# Reshaping a minibinder against a Rothia kristinae lipoprotein

The target was an LppP/LprE family lipoprotein from Rothia kristinae, possibly a single domain of it. Its binding site lay mostly on beta strands, where small and branched hydrophobic side chains sat among polar and charged ones.

Target sequence: MTAQQALESALPQVPQFDDGERWAWDASTADTGGFSDCAQLSWITVGIQGATGSSPYQILLFHRGEFIGPATERAYGFAPRVQRIDDAAIQVTYRWAGRGETTAGASRTAVSVFRWNELRGAADRAGELPPT

Starting minibinder, 92 residues: SDEEELRAELRRFADEVERIARERGDADLARSAAGIRRVLAGRPPTAEDGGPMPVFLAQDPDGEFRLAIFEDVARPLRRELQRRFDEIKARR

The two are predicted to dock like this:
């Protein structure tokens, strides 16, 4: 299974971003470099059409090529940085604008780790998320 | 370095939890301590060692250290470990 096939299969299953208007996830924004159809946990990041620097991104999670859902219920602004820890775990660094910061000057971070949990058949999350 | 100090604290915490686990005969505490030691040693999980990583010492792109503690670690231990970690960072 290719990353493009996985993305195309997963996108219809992801709720649209809704900030009072519904926004479709835009496959052309996707970063598929983290996908693997054999890893216990892999990912694809995707943004919305017409995205600015603070526009929401969602991280799509996969187990051995099968879509297991978005990483978080909410989508967060700014493109997250995702780094592989091992076959079953990734680190995600979210950026957010603190009090008094502009979008261009956003310097705050929150770090989560996502880990495949064989017993639950799902990903676990630990760490922080951006404030709401 | 901050990393060395934080890793040293994780090691001390694991030693303390292991001692308490032995005193109480508490297998869950023992598992938590073993998990922390496995992470510090850089050893990957195996089917025999079983468990997923219970903690991770993460570093963001700006070099800031963050601690991720999974629910495999009992809530009182998670709170105490997070508190100690935060204290070390605050001394800077």

The binder met this site with two strands and nearby loops. Each trial made substitutions in the incumbent, the best design so far, and only a superior variant was carried forward. All the structures, gains, losses and ties described here were computed, not measured.

## Trial 1: V39L/R66K

Binder V39, in helix 2, had no stable contact. R66, in strand 2, hydrogen-bonded to target T109, rested on V111 and formed a salt bridge with E128.

The result was a predicted gain, and both substitutions were kept. K66 retained only the salt bridge, while a shifted pose brought binder P52 against target N117 and L119, and binder F56 against target A89. The shorter lysine may have allowed that repositioning, though neither substitution was tested alone.

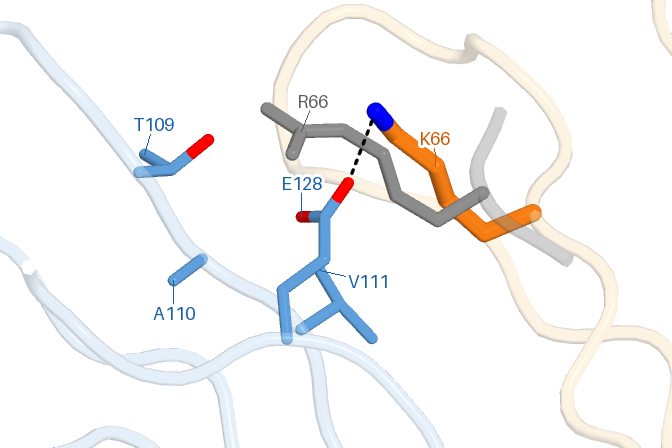
R66K near target T109, V111 and E128, with the old side chain gray, the new one orange and target residues blue. Each close-up shows one of several predicted models, with close polar atoms joined by dashes; the text follows the consensus of the predictions, so the two can differ.

## Trial 2: A58V/Q59P/D72E

In strand 1, A58 touched target Q91, to which binder Q59 made a backbone hydrogen bond. Loop residue D72 paired with target R115.

A large predicted loss followed, with no reliable pose. Proline lacks a backbone amide hydrogen and suits strands poorly, making Q59P a plausible cause.

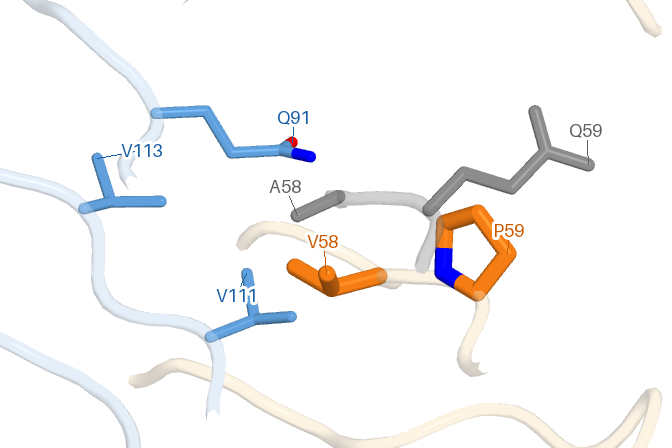
A58V/Q59P beside target Q91, V111 and V113.

## Trial 3: A27P/F56Y/V73E

F56, in strand 1, lay against target I85, A89, V113 and R115. Binder A27 in helix 2 and V73 in a loop had no lasting contacts.

This variant was predicted to bind more tightly and became the incumbent. Y56 stayed on target I85 and V113, while binder E73 formed a salt bridge with target R115, perhaps offset by nearby, like-charged D124. The pose moved: binder P45 met target I85, binder D60 engaged target T109, and binder P52 lost its packing. The benefit may have come from this overall resettling.

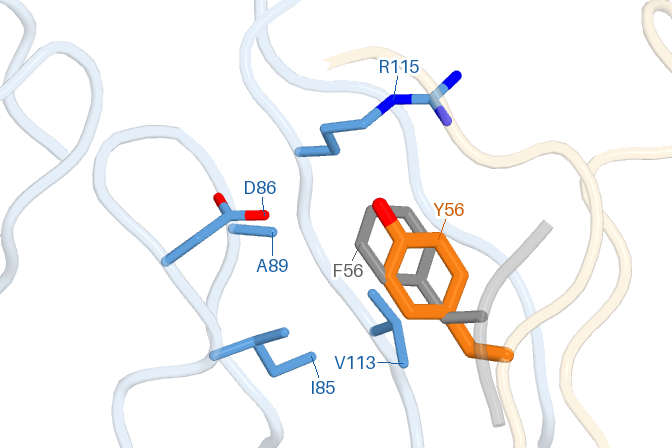
F56Y among target I85, D86, A89, V113 and R115.

## Trial 4: A47P/E73I

Loop residue A47 grazed target D87, and binder E73 sat by target R115 and D124.

Predicted binding was essentially unchanged, so the incumbent stayed. Neither new residue held a contact, and a shift restored binder P52's packing at the expense of the P45 and D60 contacts. The E73 salt bridge therefore seemed dispensable.

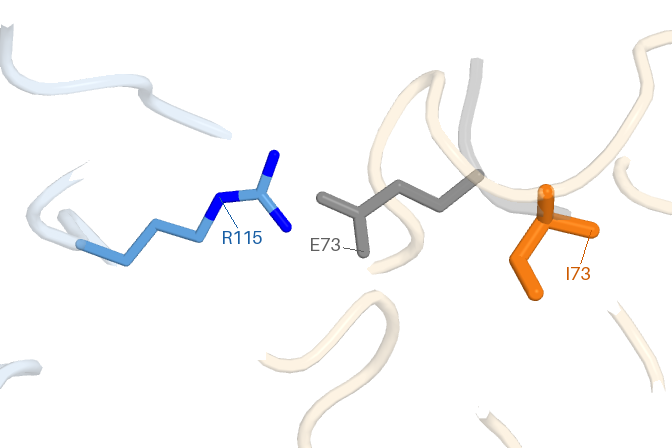
E73I next to target R115.

## Trial 5: A68R/F70I

A68, in strand 2, nestled against target V113 and A126. Loop residue F70 spanned target V113, R115, D124, R125 and A126.

The pair was computed to be strongly unfavorable, and no dependable pose emerged. Arginine probably overfilled alanine's hydrophobic niche, and isoleucine may have covered too little of the ring's footprint.

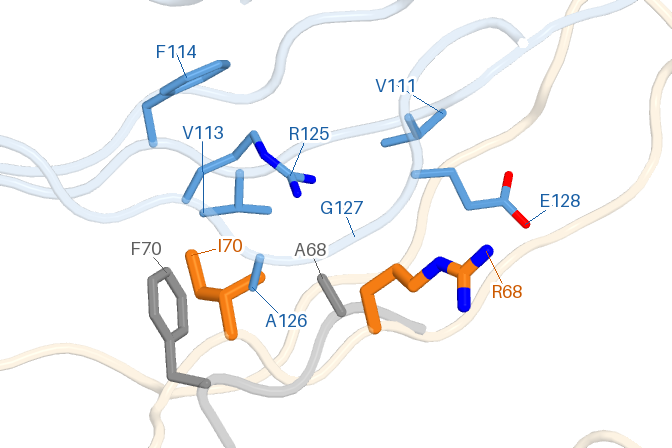
A68R/F70I overlaid on the incumbent's pose, near target V113, R125 and A126.

## Trial 6: G50R/F70L

Loop residue G50 skimmed target D86, while binder F70 covered target V113, R115 and D124 through A126.

The variant was inferior by the score. R50 found no steady partner, and L70 only brushed target D124 through A126. New contacts from binder Y56 and I69 came with losses at M53, A58 and K66. Leucine likely lacked the reach and flat face that this patch suited.

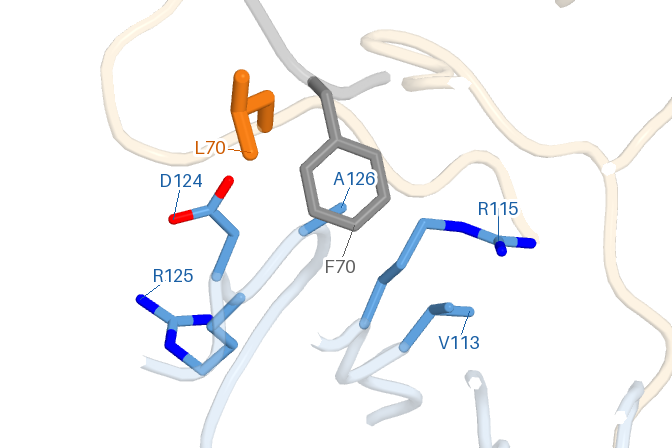
F70L with target V113, R115, D124, R125 and A126.

## Trial 7: D60E/K66Y/A68Y

In the incumbent's strands, D60 hydrogen-bonded to target T109, binder K66 contacted target T109, V111 and E128, and binder A68 touched target V113 and A126.

These substitutions were predicted to diminish binding sharply, leaving the pose uncertain. Tyrosine may have been too bulky at 68, and at 66 it could not form a salt bridge.

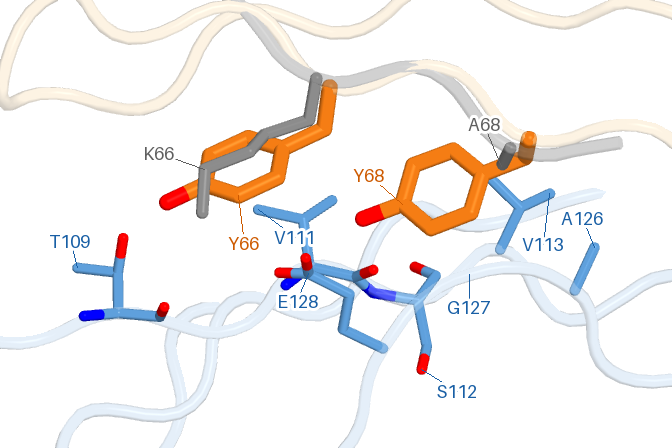
K66Y/A68Y overlaid on the incumbent's pose, near target T109, V111, V113, A126 and E128.

## Trial 8: I69F/E73K

I69, in strand 2, lightly touched target A126. Binder E73 paired with target R115.

The predicted loss was large. F69 made only glancing contact and K73 nothing stable, while binder M53, K66 and A68 lost interactions. Lysine may have been repelled by target R115, or the larger ring may have disturbed strand 2.

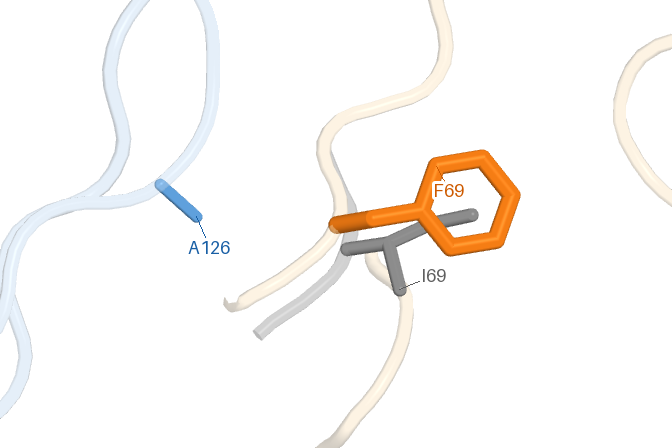
I69F beside target A126.

## Trial 9: A68D/E73Q

A68 faced the target's hydrophobic V113 and A126, and binder E73 faced its charged R115.

The variant was predicted to bind far more weakly and had no trustworthy pose. Since losing E73's charge was tolerated in trial 4, burying an aspartate at 68 was the likelier problem.

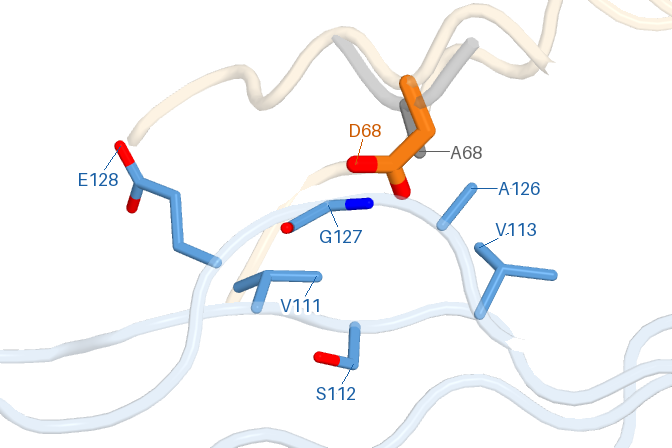
A68D overlaid on the incumbent's pose, near target V111, V113, A126 and E128.

## Trial 10: A58L/D62Y

Strand residue A58 leaned on target Q91, and loop residue D62 formed a salt bridge with target R95.

This pair was far inferior by the score, with no clear placement. Crowding at 58 or removal of the salt bridge could have been responsible.

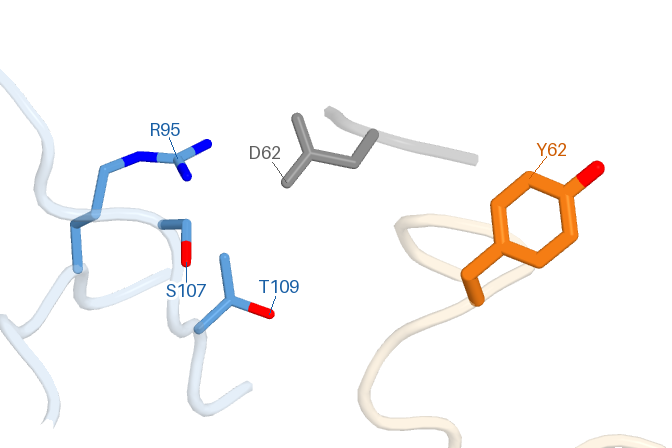
D62Y overlaid on the incumbent's pose, near target R95, S107 and T109.

## Trial 11: G51Y/Q59D

Loop residue G51 just reached target D86, and strand residue Q59 made its backbone hydrogen bond to target Q91.

The outcome was a steep predicted loss without a settled pose. The loop may have needed glycine's small size or flexibility, and aspartate is generally a poor strand former.

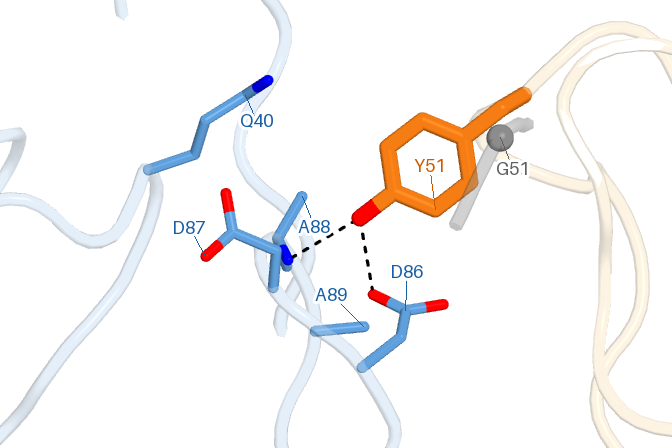
G51Y near target Q40, D86, D87 and A88.

## Trial 12: P45V/T46Y/Q59T

In the binder's loop, P45 rested on target I85, and binder T46 brushed target I85 and D86. Binder Q59 bonded to target Q91.

The computed effect was neutral, and the incumbent remained. The new residues kept those contacts, although binder A58 and P61 lost some packing. Threonine suits strands, which may explain why the backbone bond survived at 59.

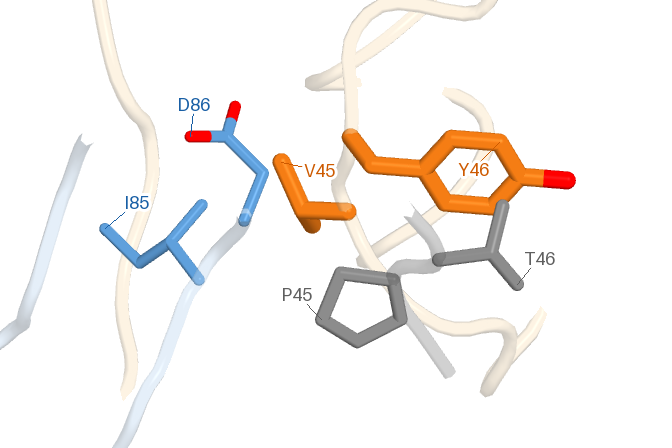
P45V/T46Y by target I85 and D86, with the old binder overlaid on the new pose.

## Trial 13: A47V/P52T/I69M

Loop residues A47 and P52 and strand residue I69 made marginal contact with target D87, R115 and A126, respectively.

The combination was computed to be highly unfavorable. T52 touched target A88 and hydrogen-bonded to R115, but binder V47 and M69 stayed peripheral, and a shift cost the P45 and D60 contacts. Those same losses were tolerated in trial 4, so the contacts did not explain the drop.

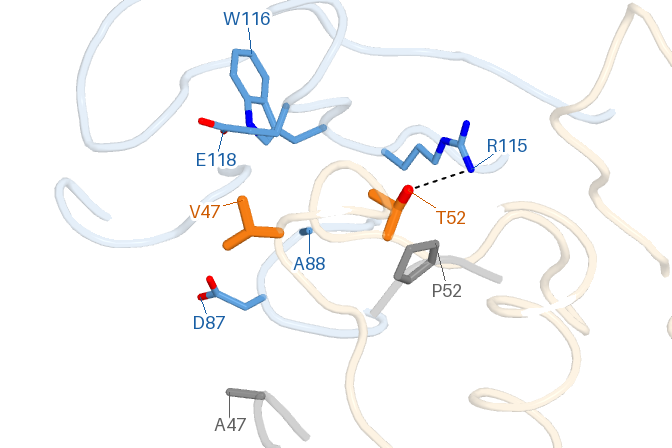
A47V/P52T near target D87, A88, R115 and E118.

## Trial 14: D60S/A68K

D60 hydrogen-bonded to target T109, while binder A68 sat against target V113 and A126.

A heavy predicted loss resulted, and the pose was unresolved. Lysine probably fitted alanine's niche no better than arginine, tyrosine or aspartate had.

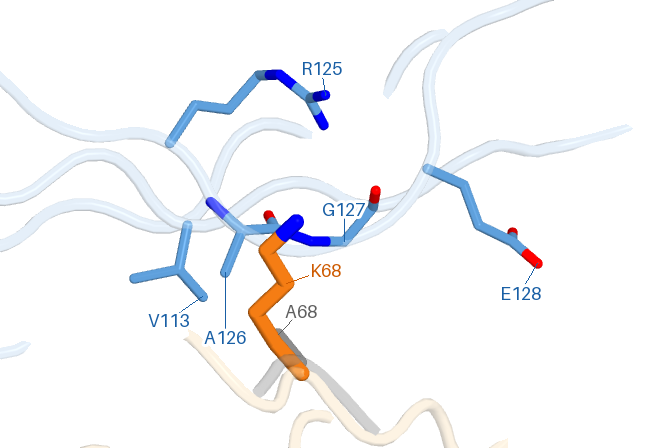
A68K overlaid on the incumbent's pose, near target V113, A126 and E128.

## Trial 15: D62E/F70W

D62 paired with target R95, and binder F70 lay across target V113, R115 and D124 through A126.

The variant was predicted to bind more weakly. Both replacements kept their partners, and binder T46 took over from P45 on target I85, but binder M53 and A58 lost contacts. The larger tryptophan may have nudged the rest of the interface out of place.

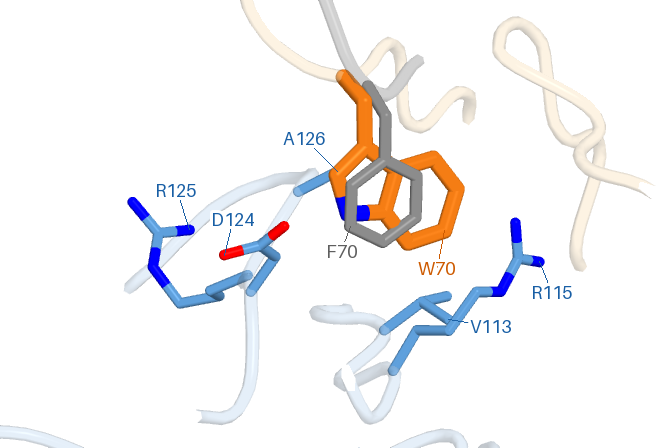
F70W with target V113, R115, D124, R125 and A126.

## Trial 16: D2E/M53L

D2, in helix 1, had no persistent contact. Loop residue M53 made a backbone hydrogen bond to target R115.

The pair was predicted to boost binding and was carried forward. E2 stayed unengaged, and L53 kept the bond. Binder G51 gained a backbone hydrogen bond to target Q40, and binder P52 settled on target A88 and R115, while binder D60 and P61 let go of target T109 and R81. Leucine may have seated the loop better, though its effect was not isolated.

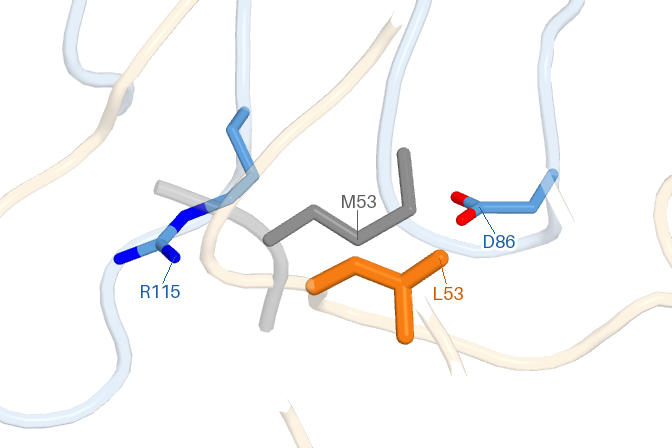
M53L near target D86 and R115.

## Trial 17: Y56K/I69E

Y56 now lay against target I85, D86, A89, V113 and R115, hydrogen-bonding to D86. Binder I69 grazed target A126.

By the score, this variant was much inferior, and it lacked a credible pose. Lysine probably could not replace the ring's hydrophobic packing, though the new charge at 69 may also have mattered.

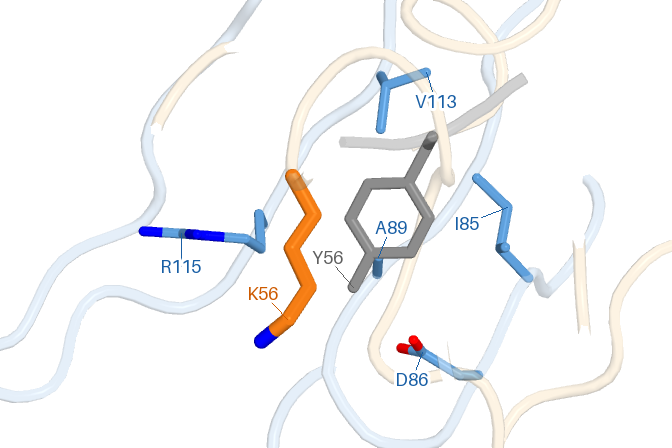
Y56K overlaid on the incumbent's pose, near target I85, D86, A89, V113 and R115.

## Trial 18: L53E/I69L

L53 made a backbone hydrogen bond to target R115, and binder I69 scarcely reached target A126.

These substitutions were predicted to diminish binding greatly, and no firm pose was found. Glutamate could in principle make the same bond, so the trouble may have been its charge near target D86, or the altered shape at 69.

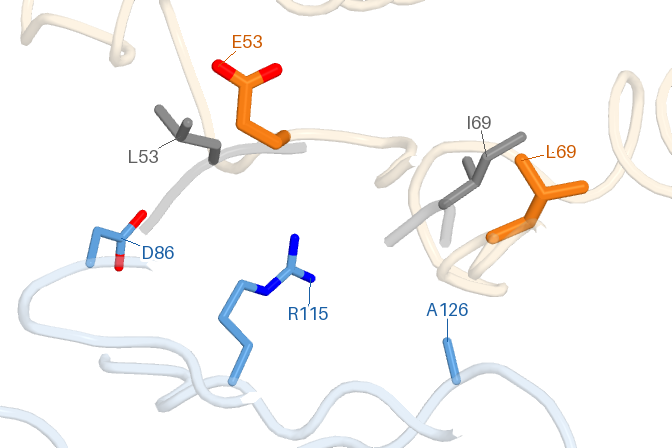
L53E/I69L with target D86, R115 and A126.

## Trial 19: T46L/G50N/Y56K

T46 skirted target R84 through D87, and binder G50 shared a backbone-to-backbone hydrogen bond with target D87. Binder Y56 covered the patch around target I85 and V113.

The set was computed to be very unfavorable, with no convincing pose. As in trial 17, losing the aromatic ring was a likely cause, although replacing glycine could also have strained the loop.

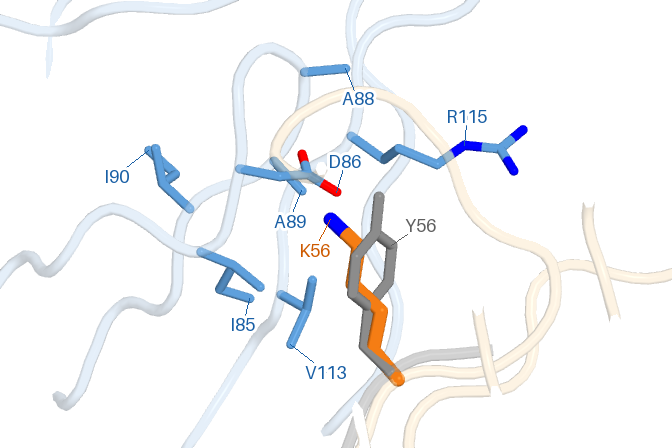
Y56K overlaid on the incumbent's pose, among target I85, D86, A88, A89, V113 and R115.

## The final design and its lessons

The best design came from trial 16 and carried D2E/A27P/V39L/M53L/F56Y/R66K/V73E. It showed a large predicted gain over the start, with a confidently modelled interface.

Final sequence: SEEEELRAELRRFADEVERIARERGDPDLARSAAGIRRLLAGRPPTAEDGGPLPVYLAQDPDGEFKLAIFEDEARPLRRELQRRFDEIKARR

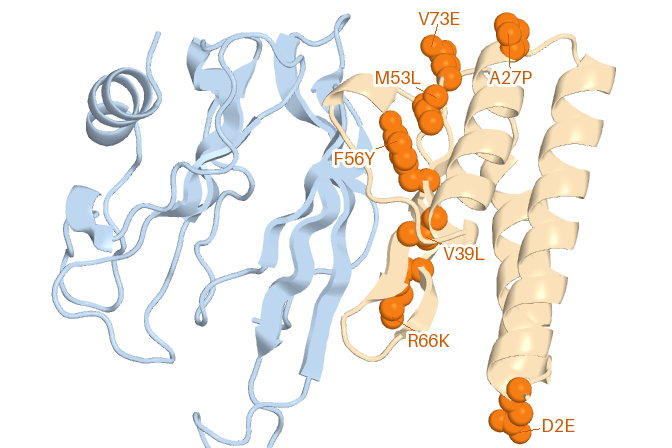
The final complex, with the target pale blue, the binder pale orange and side chains that differ from the start as orange spheres.

The predictions favored two aromatic side chains and one very small one around target V113. Binder Y56 covered target I85 and A89 and hydrogen-bonded to D86. Binder F70 spanned target R115 and D124 through A126, and variants with leucine or tryptophan there fared worse. Binder A68 seemed to need to stay small, since every variant with a larger or charged residue there suffered a large predicted loss.

Around that core, the favored design used backbone hydrogen bonds from binder G50, G51, L53 and Q59 to target D87, Q40, R115 and Q91, respectively, plus a salt bridge from binder K66 to target E128. Because substitutions always came in groups, single-position lessons remained inferences. On that basis, the predictions favored keeping the loop's glycines and P52, a hydrophobic residue at 53, alanine at 58, a strand-compatible residue at 59 and isoleucine at 69, while avoiding charge at 53, 56 and 68.